Mutations in a nanobody against a Bacillota phosphoribosyltransferase domain-containing protein

A glutamate on a strand, its charge set beside an isoleucine and a valine, is the most distinctive residue of this site. The target is a phosphoribosyltransferase domain-containing protein from Bacillota, and the binder is a 122-residue nanobody. All structures and outcomes here are computed predictions, and none comes from an assay.

Target sequence: MAKRFYELTVAGCARTLPIINLNDTLAIAGFVMLGDVELCEKCAHELAKKIPADTEIIMTAETKGIPLAAELARQIGMPYYITARKSVKAYMEDPIWVEDESITTMGKQRLYLMNTDIERIKGRRVLLLDDVISTGGSMTALRNLAAKAGGHVIGQAAVLAEGDAVRREDIIFLAELPLFAAE

Starting nanobody: EVQLVESGGGLVQPGGSLRLSCAASGFTDSILAMGWFRQAPGQEREFVALIIRSSGSTDYEDSAKGRFTISRDNAKNTVYLQMNSLKPEDTGVYFCAASVPLDNRDSAKQYWGQGTQVTVSS

Numbering is sequential along each chain and follows no antibody scheme. Every mutation is in the nanobody, and each trial is compared with its parent, the best design so far.

Trial 1 is S54I in CDR2. The serine lies against target G163 and D164 and has a backbone hydrogen bond to target R167. Binding is computed to be weaker. The variant has no reliable pose, but a bulky side chain may fit poorly so close to the target's main chain.

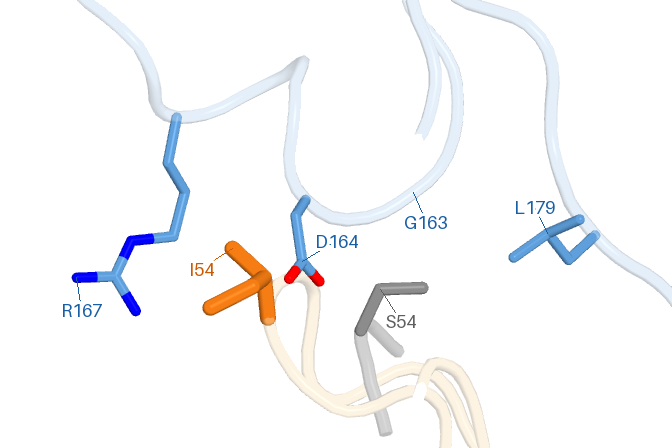
S54I beside target G163, D164 and R167, with the old side chain in gray, the new one in orange and target residues in blue. Only one of the repeated predictions is pictured each time, with dashes for its possible hydrogen bonds; the text counts only contacts that most of the models share.

Trial 2 is I52Y/N104D. I52 in CDR2 rests on target L179, while N104 in CDR3 only grazes target K64 and S138. Given this pair, the model expects diminished binding. It yields no dependable structure. Tyrosine may be too large for the aliphatic contact, but either mutation could be responsible.

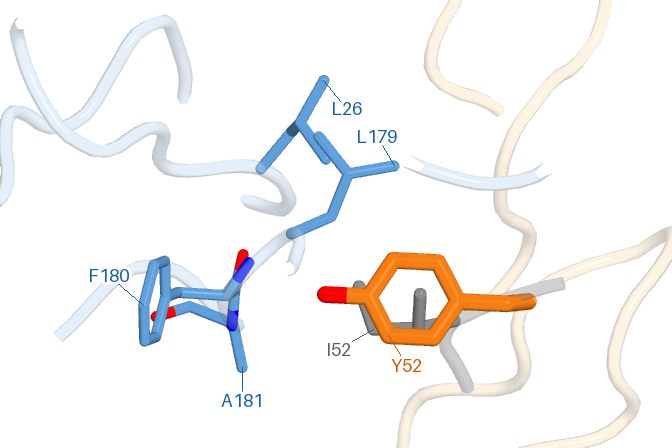
I52Y with target L26, L179, F180 and A181.

Trial 3 is S99Q/R105V, both in CDR3. S99 hydrogen-bonds to target N23 and T25 and touches L26. R105 lies along target I28 and V132, bonds to the backbone of A29 and forms a salt bridge with E162, the strand glutamate. The complex is likely far looser than the parent's, and its geometry is uncertain. Valine cannot supply arginine's reach or charge, and glutamine may crowd the serine's place, so both could contribute.

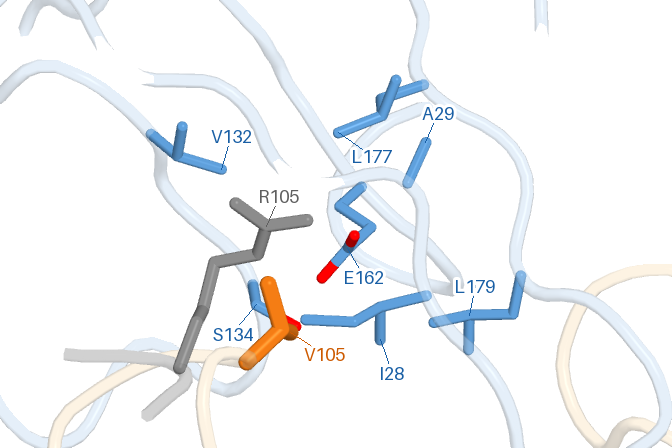
R105V with target I28, A29, V132 and E162.

Trial 4 is S54H/S107M, changing the serine that meets target G163, D164 and R167 along with a CDR3 serine that skims target L22. Judged against the parent, the pair confers diminished predicted binding. No clear pose emerges. Crowding at position 54 would account for both histidine and isoleucine, although the methionine's part is unknown.

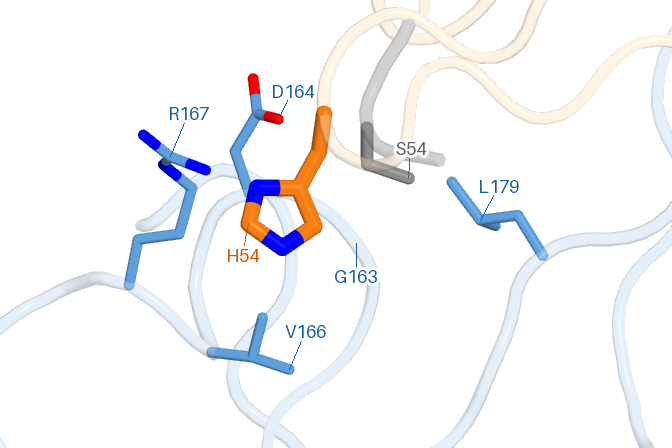
S54H with target G163, D164, V166 and R167.

Trial 5 is Q110E in CDR3. The glutamine sits against a target loop, hydrogen-bonding to N23 and the backbone of D24. The computation gives weaker binding, without a trustworthy pose. Glutamate keeps the shape but loses the amide donor and brings a negative charge toward target D24, which may be a poor trade in this parent.

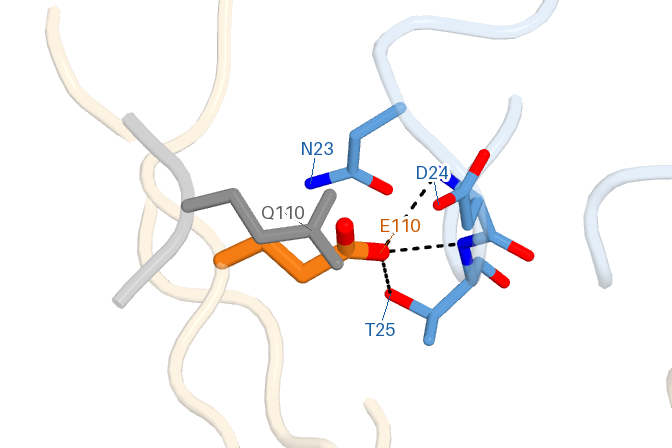
Q110E with target N23, D24 and T25.

Trial 6, Q110Y, puts a ring in place of the same glutamine beside target N23 and D24. The model expects greatly diminished binding and cannot place the nanobody with confidence. A rigid aromatic side chain probably struggles to fit this polar loop.

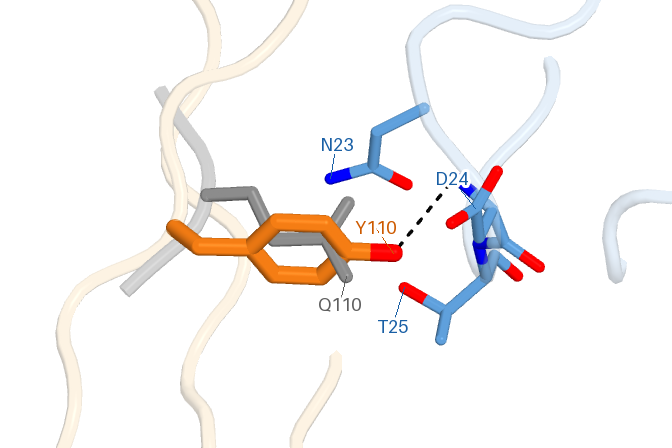
Q110Y with target N23, D24 and T25.

Trial 7, Q110D, offers target N23 and D24 a short acid instead of the glutamine. The complex is likely much looser than the parent's. With no settled pose, one can only infer that aspartate brings glutamate's charge with less reach for compensating hydrogen bonds.

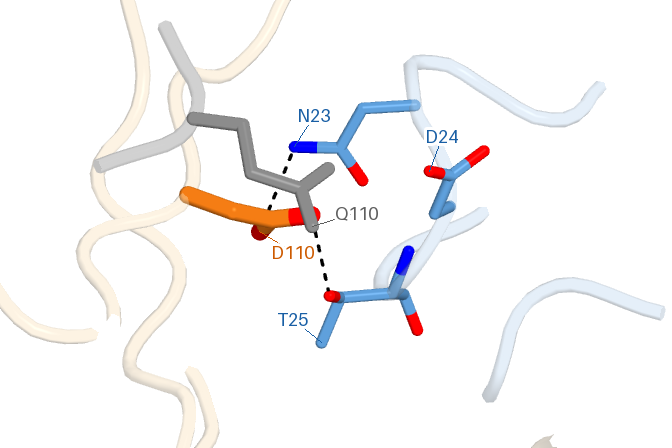
Q110D with target N23, D24 and T25.

Trial 8 is N104F/R105Y, replacing the lightly engaged asparagine and the arginine paired with target E162. Relative to the parent, the two rings confer diminished binding in the model. Their contacts cannot be assigned reliably. Loss of the salt bridge is a plausible cause, though the phenylalanine may add a cost of its own.

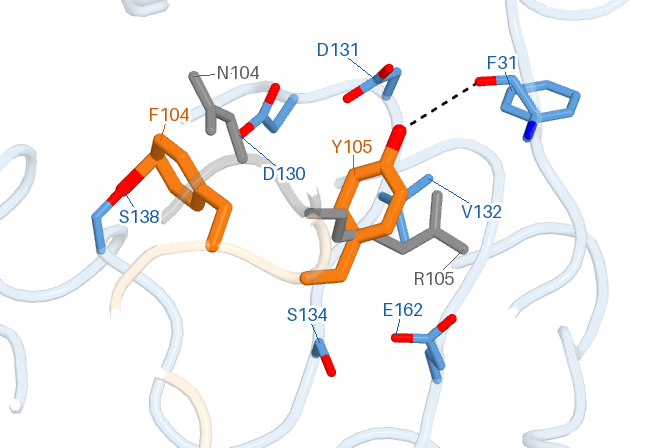
N104F/R105Y with target F31, D130, V132, S138 and E162.

Trial 9 is N104R/A108F in CDR3, where N104 brushes target K64 and S138 and A108 rests on target L22. Computed binding is far weaker, and no convincing pose is found. Arginine could be repelled by target K64, or phenylalanine could overfill the alanine's space. The starting design remains the parent.

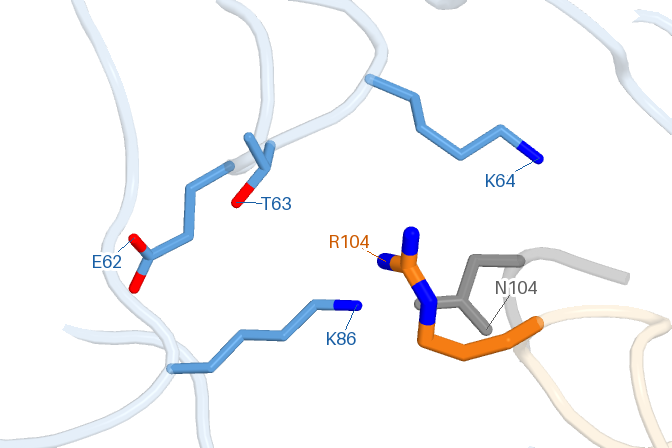
N104R with target E62, T63, K64 and K86.

Trial 10 is S30I, at a CDR1 serine with no persistent target contact. The model expects essentially unaltered binding. Isoleucine finds no lasting partner either, which probably explains the indifference, and it is not kept.

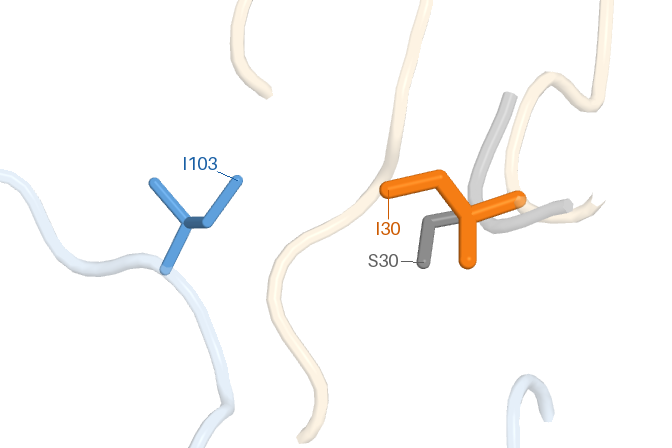
S30I with target I103.

Trial 11 is P101F, at a CDR3 proline lying against target T135. The complex is likely far tighter than the parent's. The phenylalanine settles among target L22, L26, I28 and L179, and covering this hydrophobic cluster, which proline did not reach, is the probable source of the gain. Elsewhere, binder Q110 adds a hydrogen bond to target T25, and binder R105 loses its contact with target I28. P101F is carried forward.

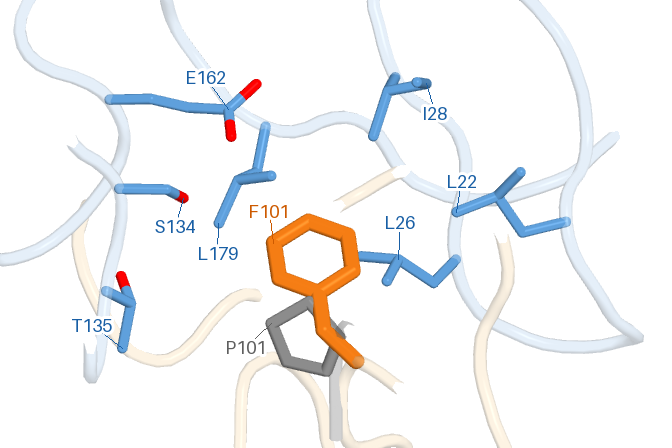
P101F with target L22, L26, I28, T135 and L179.

Trial 12 is L32G in CDR1, where the leucine contacts target L26, T135 and L179. Judged against the new parent, it confers diminished predicted binding. Glycine hardly reaches target L26 and L179. Binder A33, F101 and R105 pick up contacts with target L26, T135 and I28 respectively, but these apparently cannot replace the leucine's cover of the hydrophobic patch. L32 stays.

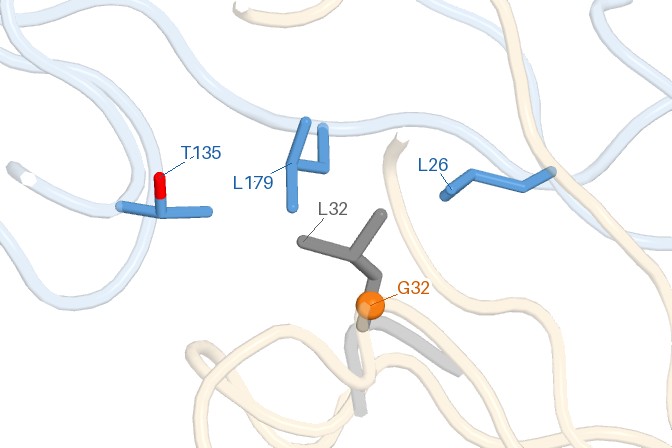
L32G with target L26, T135 and L179.

Trial 13 is D59I in CDR2. In this parent the aspartate makes only glancing contact with target A181 and A182. Computed binding is about the same. Isoleucine lies against target A181 and E183, and binder Q110 gains a hydrogen bond to target D24. The target's chain end may be too mobile to reward extra packing, and the mutation is dropped.

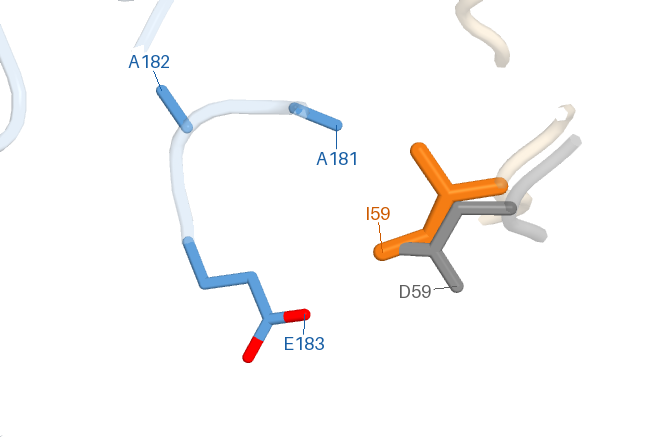
D59I with target A181, A182 and E183.

Trial 14 is Q110N. The glutamine now lies along target N23, D24 and T25, bonding to the backbone of D24 and T25 and to the T25 side chain. Given Q110N, the model expects improved binding. Asparagine hydrogen-bonds to target N23 and T25 with less packing. Binder R105 regains target I28, while binder S99 loses its bond to target N23 and binder L102 leaves target T105. A shorter neutral amide may suit the loop, but the contacts do not clearly explain the gain. Q110N joins P101F in the parent.

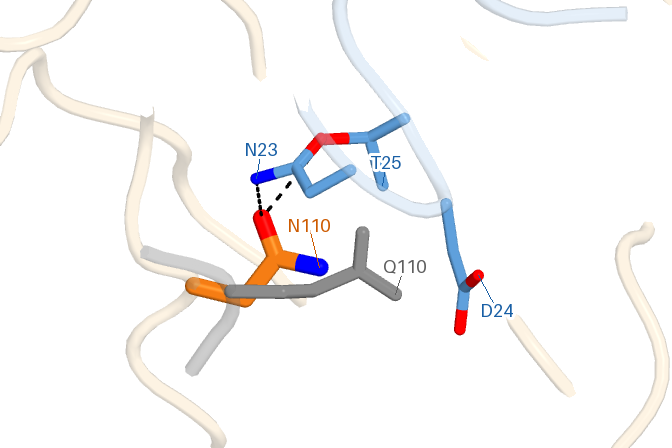
Q110N with target N23, D24 and T25.

Trial 15 is A97H at the base of CDR3, where alanine scarcely meets target T25. The complex is likely about as tight as the parent's. Histidine does reach target T25, binder S99 recovers its bond to target N23, and binder L102 meets target I103 and T105. However, binder L32, I52 and R105 lose contacts with target T135, L179 and S134 respectively. Gains and losses may cancel, and the parent is unchanged.

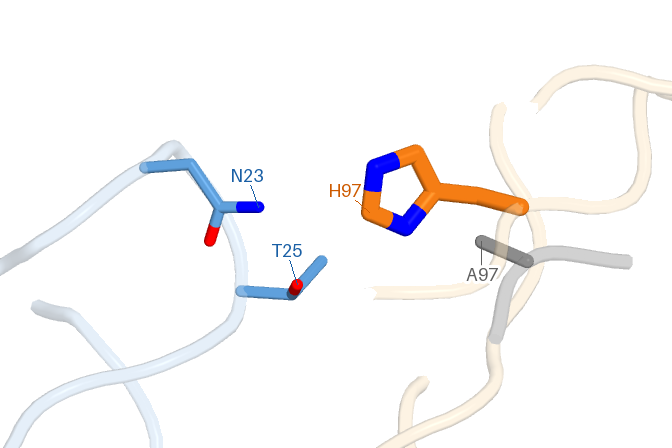
A97H with target N23 and T25.

Trial 16 is A33V/N110E. A33 in CDR1 just brushes target L26, and N110 hydrogen-bonds to target N23 and T25. Against the parent, the pair confers improved predicted binding. Valine fits against target T25 and L26. Glutamate lies along the target loop much as glutamine did, bonding to the backbone of D24 and T25 and to the T25 side chain despite the nearby charge of D24. Binder S99 regains its bond to target N23 and binder F101 gains packing against target L179, while binder D59 and R105 lose target A181 and S134 respectively.

Both mutations are carried forward, and neither can be credited alone. Glutamate here was unfavorable in trial 5, so either the surroundings now position it well enough to offset the repulsion, or the valine pays for it.

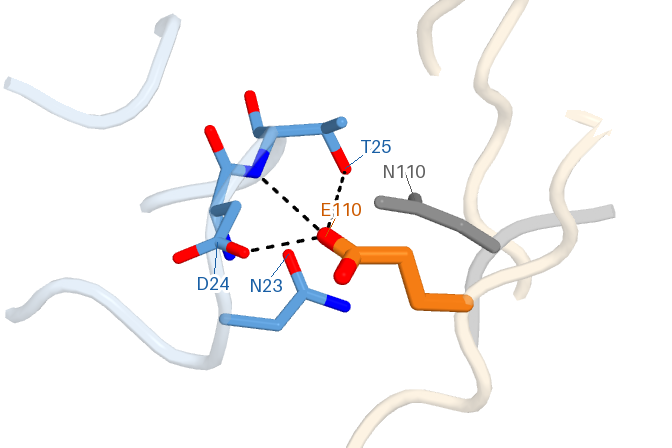
N110E with target N23, D24 and T25.

Trial 17 is S99N, at the serine that bonds to target N23 and T25 and touches L26. Binding is computed to be far weaker. Asparagine keeps the same contacts, and the only loss is the packing of binder E110 against target T25, so the contacts do not explain so large a drop. A tight space would be consistent with both this result and the glutamine in trial 3. S99 stays.

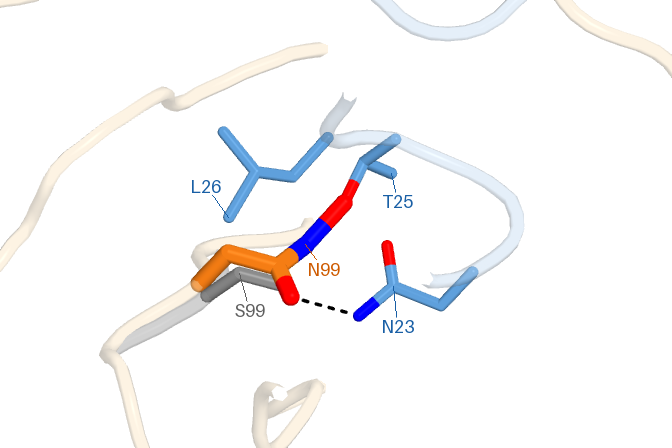
S99N with target N23, T25 and L26.

Trial 18 is R105K. The arginine runs past target I28 and V132, bonding to the A29 backbone and pairing with E162. Given lysine, the model expects diminished binding. Lysine instead forms a salt bridge with target D130 and bonds to the backbone of target V132. Positive charge alone seems insufficient, probably because the broad guanidinium group can engage target A29 and E162 together. R105 stays.

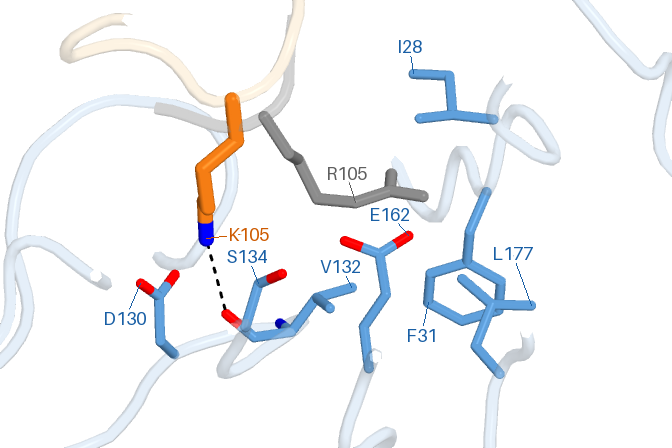
R105K with target I28, D130, V132 and E162.

The best design in this ranked series is that of trial 16. It differs from the start by A33V/P101F/Q110E, is predicted to bind far better, and has a confidently modelled interface.

Final nanobody: EVQLVESGGGLVQPGGSLRLSCAASGFTDSILVMGWFRQAPGQEREFVALIIRSSGSTDYEDSAKGRFTISRDNAKNTVYLQMNSLKPEDTGVYFCAASVFLDNRDSAKEYWGQGTQVTVSS

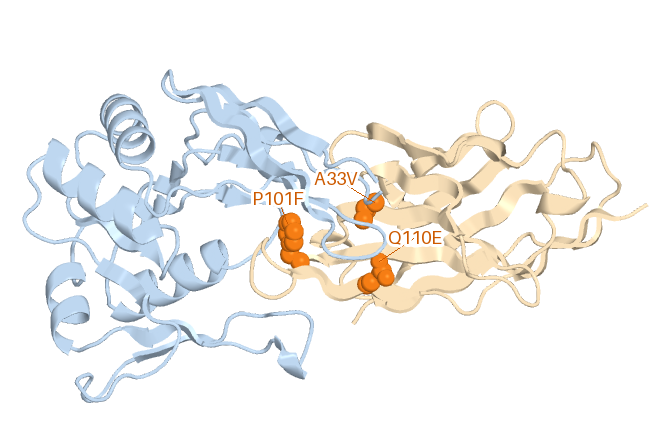
The whole final complex, with the target in pale blue, the nanobody in pale orange and the side chains that differ from the start as orange spheres.

The predictions favor a binder that covers the target's hydrophobic patch of L22, L26, I28 and L179. Phenylalanine at binder position 101 gives the clearest gain, and leucine at 32 is preferred to glycine. Beside that patch, they favor arginine at binder position 105 to meet target E162 and the A29 backbone, with even lysine falling short.

Along the target loop from N23 to T25, they favor a small serine at binder position 99 and a hydrogen-bonding side chain at 110: asparagine, or glutamate together with valine at 33, both in the presence of F101. Tyrosine, aspartate and glutamate alone at 110 are all disfavored in the starting design. The modelled interface also keeps salt bridges from binder R53 to target D164 and from binder D106 to target K64, though no trial tests them.

The predictions argue against enlarging binder S54 or S99 and, less certainly because the mutations came in pairs, against rings at 52 and 108 or replacing N104. The larger side chains tried at binder positions 30, 59 and 97 make little difference to predicted binding.